# Substitutions in a minibinder against sigma-24

The starting design is a helical minibinder of 94 residues that lays its first helix against RNA polymerase subunit sigma-24 from Bacteroidota. All structures and binding effects here are computed estimates that still need experimental confirmation.

Target sequence: MEIAPEILEGCRKNDRAAQEELYRSVYPYLMRVALRYVINTFDAEDVLNKSMLKALKKIDTFNGTSENLAGWIKRIVVHESIDFIRSRKSFNEKHVTMATLPDQDSTRNLIEDDPSHILKLIDTLPPQEKAVFNLSIIEGYSHKEISKLLSISVANSKWHLHCARKKMKNWIIEKELTC

Starting binder: MSEEKIAEHIILNLALEENEPLILAKKVLELIEKKIELYKKENDELSYKYSKKLRKVYRKIIKNKGDSKKYEKYIKEFYKLLDEYRKELNKEGQ

A model of the two together, with the target as the first chain:
Amino acid sequence: MEIAPEILEGCRKNDRAAQEELYRSVYPYLMRVALRYVINTFDAEDVLNKSMLKALKKIDTFNGTSENLAGWIKRIVVHESIDFIRSRKSFNEKHVTMATLPDQDSTRNLIEDDPSHILKLIDTLPPQEKAVFNLSIIEGYSHKEISKLLSISVANSKWHLHCARKKMKNWIIEKELTC
Amino acid sequence: MSEEKIAEHIILNLALEENEPLILAKKVLELIEKKIELYKKENDELSYKYSKKLRKVYRKIIKNKGDSKKYEKYIKEFYKLLDEYRKELNKEGQ
Repeated sequence: MEIAPEILEGCRKNDRAAQEELYRSVYPYLMRVALRYVINTFDAEDVLNKSMLKALKKIDTFNGTSENLAGWIKRIVVHESIDFIRSRKSFNEKHVTMATLPDQDSTRNLIEDDPSHILKLIDTLPPQEKAVFNLSIIEGYSHKEISKLLSISVANSKWHLHCARKKMKNWIIEKELTC
Repeated sequence: MSEEKIAEHIILNLALEENEPLILAKKVLELIEKKIELYKKENDELSYKYSKKLRKVYRKIIKNKGDSKKYEKYIKEFYKLLDEYRKELNKEGQ
């Protein structure tokens, strides 16, 4: 996705047409980002919209080029998504019943065939493990950064990643060896 | 990063384990080979370059399972390459 330099310049001048074009350009990408954390599509869109408003208010603090703008907004979306899920009771509960393994269609090779199955496996993780997995593996945040975002210790962040990796790997191995 | 690239990244990140079964290692190599051919066809030079580097290091990991010092070295190199690849995909795939 590429954003024209004149769109960035227009957003800095509070030009409504430029702001609407930016929103349209980034919406499919940033909505997918929000959905990694926020399952409900209405809530994910609300997070995206709040993130866009925040970005437009802070656009004068953005020091990058138009090529870096989407990445800058993505970080805002990730942080707003984390804030949203942390406000939910289910995220903070320690006694989460583990969901059963998804989809028993045994003919599929997860390593080779369908990216949606791998992404759906992430949704089976307990909420804190899911958040740490997404932040670490997909977004590349350090455990120190994750510790701050989730208000957990670095040790807990490492433990959640370890557990998440073990569960994901066990599911993949089980699928490959039994199917 | 597309969902396909995210799934690929997850699989490759999970592919490393100290006592990984040989049959799983063979399937991971087949995945990497398939991706190399795909990225060559698609003229995806960034992904082609990194997929070839990842293949080379993964083969070294498998070959050196009996040498704990070399094994640890190549595992660190593999994760470093994955991290670099993810960062480059996010820069170009904005």

On binder helix 1, Ile6, Ala7, Ile10 and Ile11 meet a nonpolar patch formed by target Ile111, Pro115, Ile118, Phe133 and Ile138. Binder Asn13 and Leu14 lie against target Arg165. Helix 2 adds nonpolar contacts and salt bridges, while helix 4 hydrogen-bonds to target Arg165 and Glu139. Each variant is built from and compared with the parent, the best design so far.

## The first two helices and the chain ends

L16K/E17Y changes the loop after helix 1, where Leu16 grazes target Lys169 and Glu17 rests against it. There is reason to expect that the pair makes binding much weaker. No reliable bound arrangement emerges. Adding a positive charge and removing a negative one beside a target lysine may be unfavorable, though the two effects are not separated.

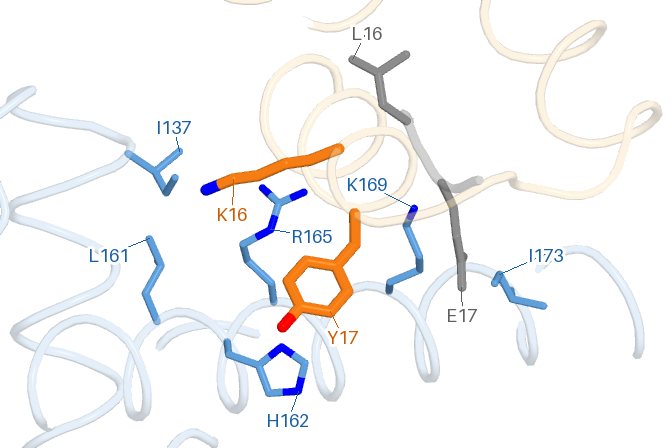
L16K/E17Y is laid onto the parent's pose near target Arg165 and Lys169, with old side chains gray, new ones orange and target residues blue. Each close-up shows one of several predicted models, with close polar atoms joined by dashes; a bond that most other predictions lack is treated as absent in the text.

E3Y/K34E replaces helix 1's Glu3, which touches target Leu119, and helix 2's Lys34, which forms a salt bridge with target Glu112. Predicted affinity is flagged as sharply down. The binder's placement becomes uncertain. Turning an attractive charge pair into a repulsive one is a plausible cause, but the bulky tyrosine could also contribute.

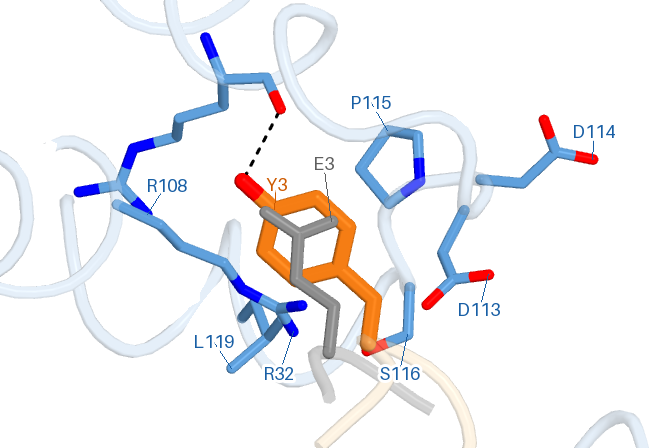
E3Y is shown with target Pro115, Ser116 and Leu119.

I32K/Q94K alters Ile32 in helix 2 and the terminal Gln94, neither in lasting contact with the target. Put simply, this binder is predicted to stick far less tightly. It has no dependable docking position, which the parent's contacts do not explain. Lysine in place of isoleucine might disturb the binder's own fold.

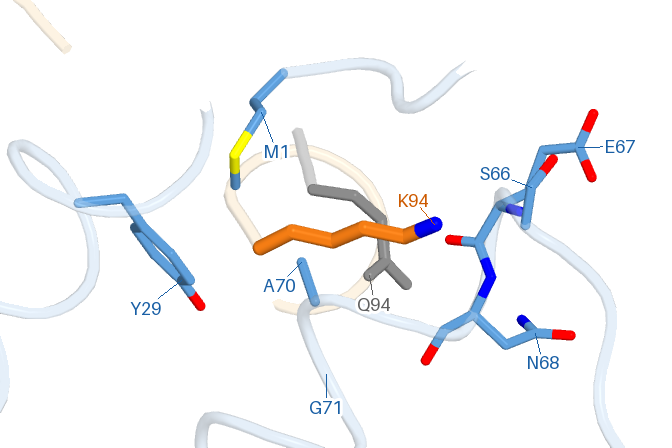
Q94K is overlaid on the parent's pose near target Met1, Glu67 and Asn68.

L31D puts aspartate in helix 2, where Leu31 leans on target Ile111. There is reason to expect weaker binding. Asp31 finds no lasting partner, and binder Ile11 loses target Ile118, although binder Leu24 gains target Lys169. A short, charged side chain probably covers the nonpolar isoleucine poorly.

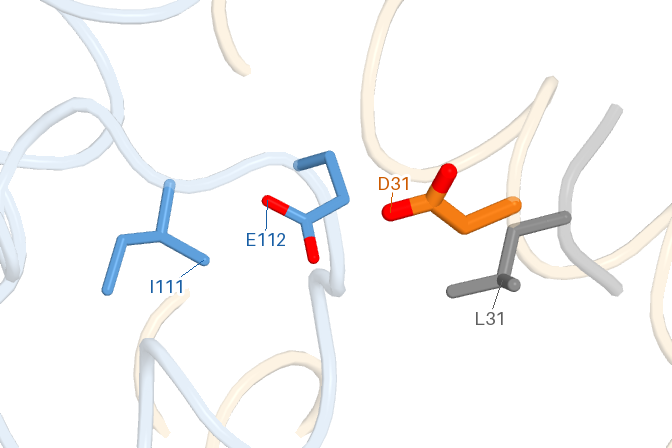
L31D is shown with target Ile111 and Glu112.

L14Y/L31M changes that same leucine along with helix 1's Leu14, which nestles against target Arg165 and Met168 and hydrogen-bonds through its backbone to target Lys169. The computed affinity flag is down, by a wide margin. The modelled complex is too uncertain to assign contacts. Tyrosine may be too large or polar for position 14, but methionine's share is unknown.

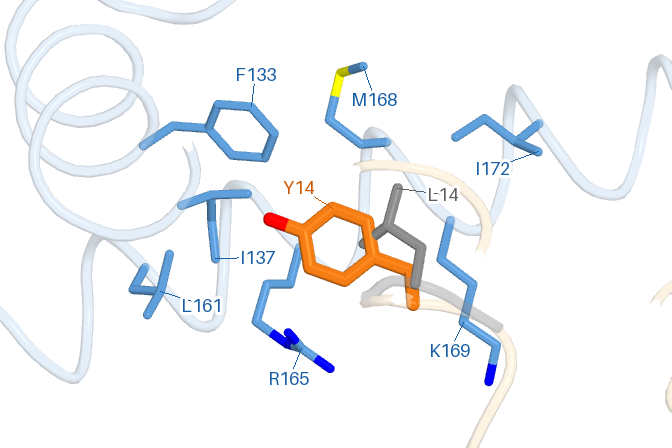
L14Y appears among target Phe133, Arg165, Met168 and Lys169.

A15F enlarges Ala15, at the end of helix 1, which only brushes target Lys169. Put simply, A15F is predicted to make the binder stick more tightly. Phe15 lies against target Lys169, Ile172 and Ile173, and its ring likely buries nonpolar surface that alanine cannot reach. This variant becomes the parent.

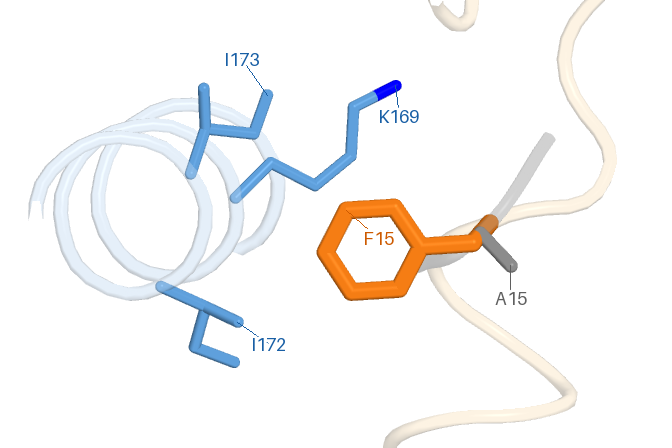
A15F is shown with target Lys169, Ile172 and Ile173.

M1I replaces the binder's first residue, which lightly touches target Tyr29 and Ile138. There is reason to expect that M1I weakens binding. Ile1 holds no persistent contact. Binder Lys27 gains contact with target Ile111 but loses its hydrogen bond to the backbone of target Glu176, and binder Arg86 loses packing against target Glu139. These scattered changes suggest a shift in seating.

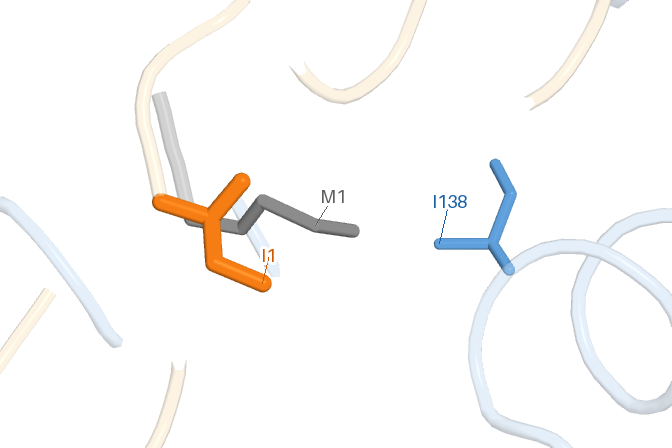
M1I is shown beside target Ile138.

E3K/L16V reverses the charge of Glu3, which rests on target Leu119, and shortens loop residue Leu16, which has no regular target partner in this parent. Predicted affinity is flagged as up. Lys3 still touches Leu119, Val16 stays unengaged, and binder Lys27 trades its hydrogen bond to the backbone of target Glu176 for packing against that residue. The contacts offer no clear explanation, and neither substitution can be credited alone. Both join A15F in the new parent.

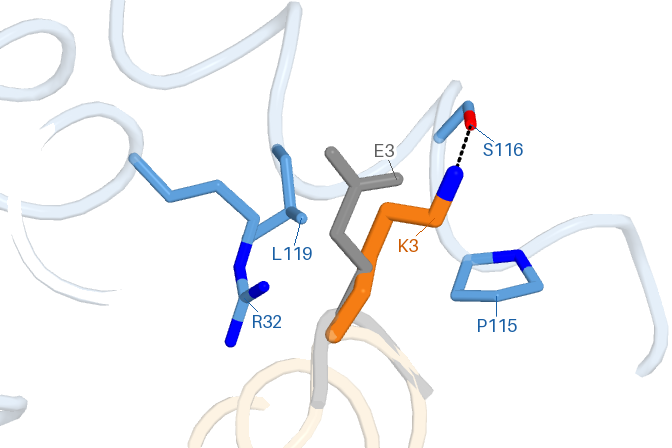
E3K is shown with target Arg32, Pro115, Ser116 and Leu119.

E4Q neutralizes Glu4, which sits against target Pro115 near the start of helix 1. Put simply, the binder is expected to stick about as before. Gln4 keeps the proline contact, and binder Ala7 picks up target Ile118. Shape seems to matter more than charge here, and the parent keeps Glu4.

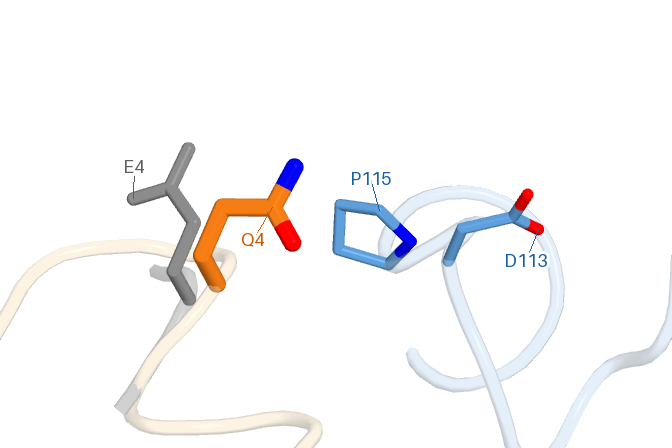
E4Q is shown with target Asp113 and Pro115.

## The outer helices and the rim

I62L/G93E changes Ile62 in helix 3, which has no sustained target contact, and Gly93 in the tail, which skims target Met1. There is reason to expect far weaker binding. No trustworthy placement is found, and the old contacts do not say why. Altered packing within the binder or loss of glycine's flexibility could be responsible.

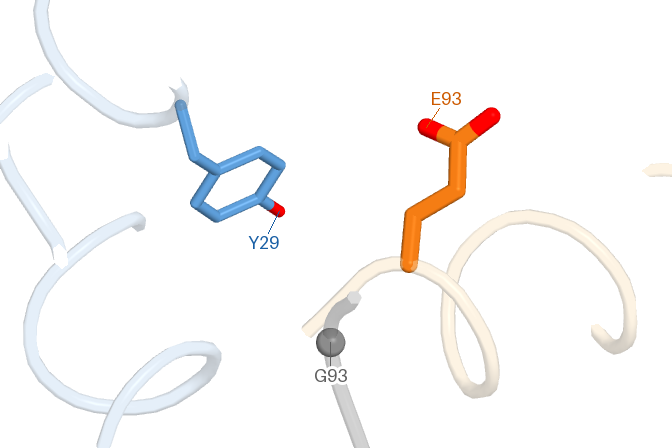
G93E is laid onto the parent's pose near target Tyr29.

K27N shortens Lys27 in helix 2, which touches target Ile111 and forms a salt bridge with target Glu176. The modelled affinity flag is down. Asn27 holds neither partner, and binder Glu30 no longer sits near the like-charged target Glu112. Any relief from that repulsion apparently fails to offset losing lysine's reach and charge.

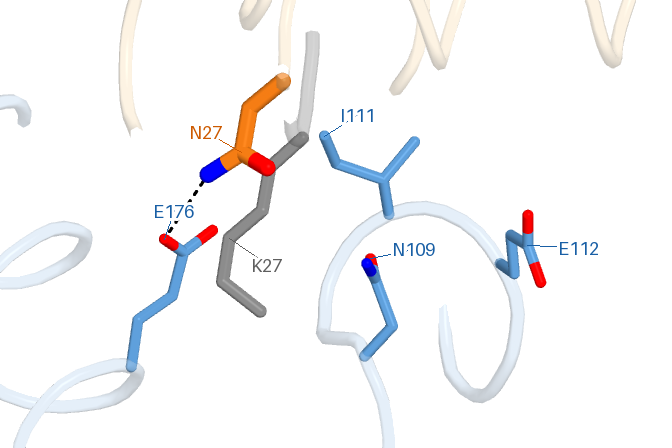
K27N is shown with target Ile111, Glu112 and Glu176.

## The end of helix 1 and the later helices

L14K/K91E replaces Leu14, seated against target Arg165, Met168 and Lys169, and helix 4's Lys91, whose backbone hydrogen-bonds to target Asn68. Put simply, the prediction is a much looser hold. The binder cannot be placed with confidence. Lysine between two positive target residues is a likely liability. Together with L14Y/L31M, this suggests a preference for leucine at position 14, though neither variant isolates it.

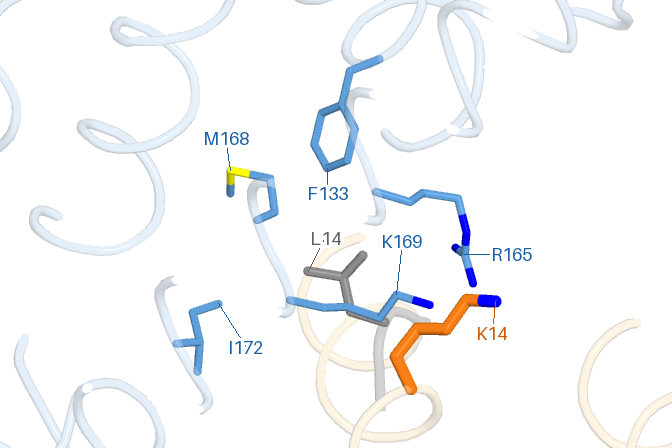
L14K is overlaid on the parent's pose among target Arg165, Met168 and Lys169.

L54M exchanges Leu54 in helix 3, which does not engage the target. There is reason to expect binding that is neither stronger nor weaker. Met54 also stays out of the interface, and the fold presumably accepts a similar nonpolar side chain. The parent keeps Leu54.

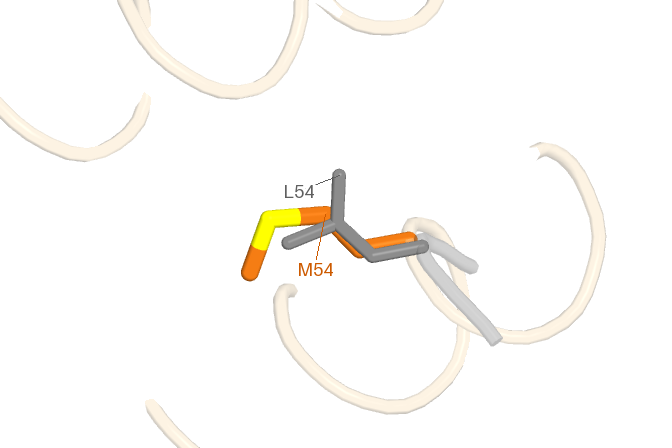
L54M is shown with no target residue close enough to draw.

F15Y/K91Q adds a hydroxyl to the ring lying on target Lys169, Ile172 and Ile173, and neutralizes Lys91, whose backbone bonds to target Asn68. Predicted affinity is flagged as steeply down. No credible bound geometry remains. Burying a hydroxyl against isoleucines could be costly. However, both variants that replace Lys91 fare badly, so that lysine may matter too.

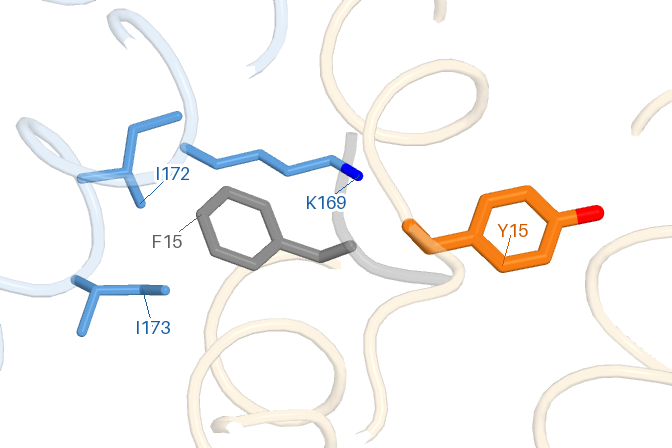
F15Y is shown with target Lys169, Ile172 and Ile173.

N13V replaces helix 1's Asn13, which contacts target Ile137 and hydrogen-bonds to target Arg165. Put simply, the binder is predicted to stick much as it did. Val13 keeps the Ile137 contact and bonds to Arg165 through its backbone, while binder Lys3 gains target Pro115. These contacts may compensate for the missing amide. The parent keeps Asn13.

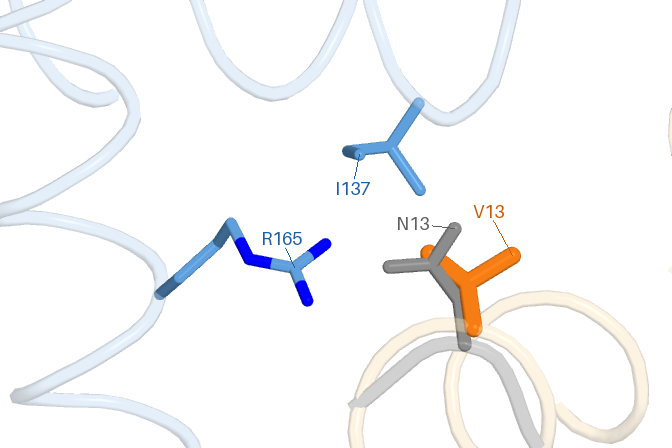
N13V is shown with target Ile137 and Arg165.

## The whole interface

The best design carries E3K/A15F/L16V. Its interface is confidently modelled, and it is predicted to bind better than the start.

Final binder: MSKEKIAEHIILNLFVEENEPLILAKKVLELIEKKIELYKKENDELSYKYSKKLRKVYRKIIKNKGDSKKYEKYIKEFYKLLDEYRKELNKEGQ

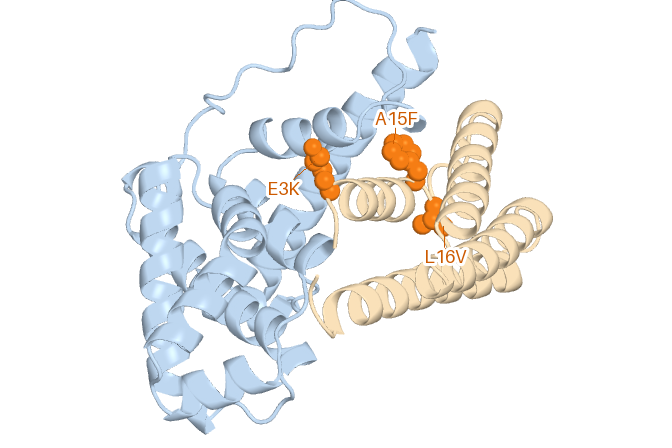
The final complex shows the target in pale blue and the binder in pale orange, with the E3K, A15F and L16V side chains as orange spheres.

The predictions favor a nonpolar face on binder helix 1. Ile6, Ile10 and Ile11, never varied here, cover the target's hydrophobic patch, Leu14 meets target Met168, and phenylalanine at position 15 extends the face onto target Ile172 and Ile173. On helix 2, they favor a long, positive side chain at position 27 for target Glu176 and a nonpolar one at 31 for target Ile111. Binder Lys3 and Val16 are supported only as a pair, while position 4 tolerates glutamine and position 13 valine.

The predictions argue against aspartate at 31, asparagine at 27 and isoleucine at 1. Less certainly, because the evidence comes from paired substitutions, they discourage charge or extra bulk at 14, a hydroxyl at 15, an acid at 34 and replacing Lys91. They also favor caution away from the interface, since some changes to residues with little or no target contact bring large predicted losses.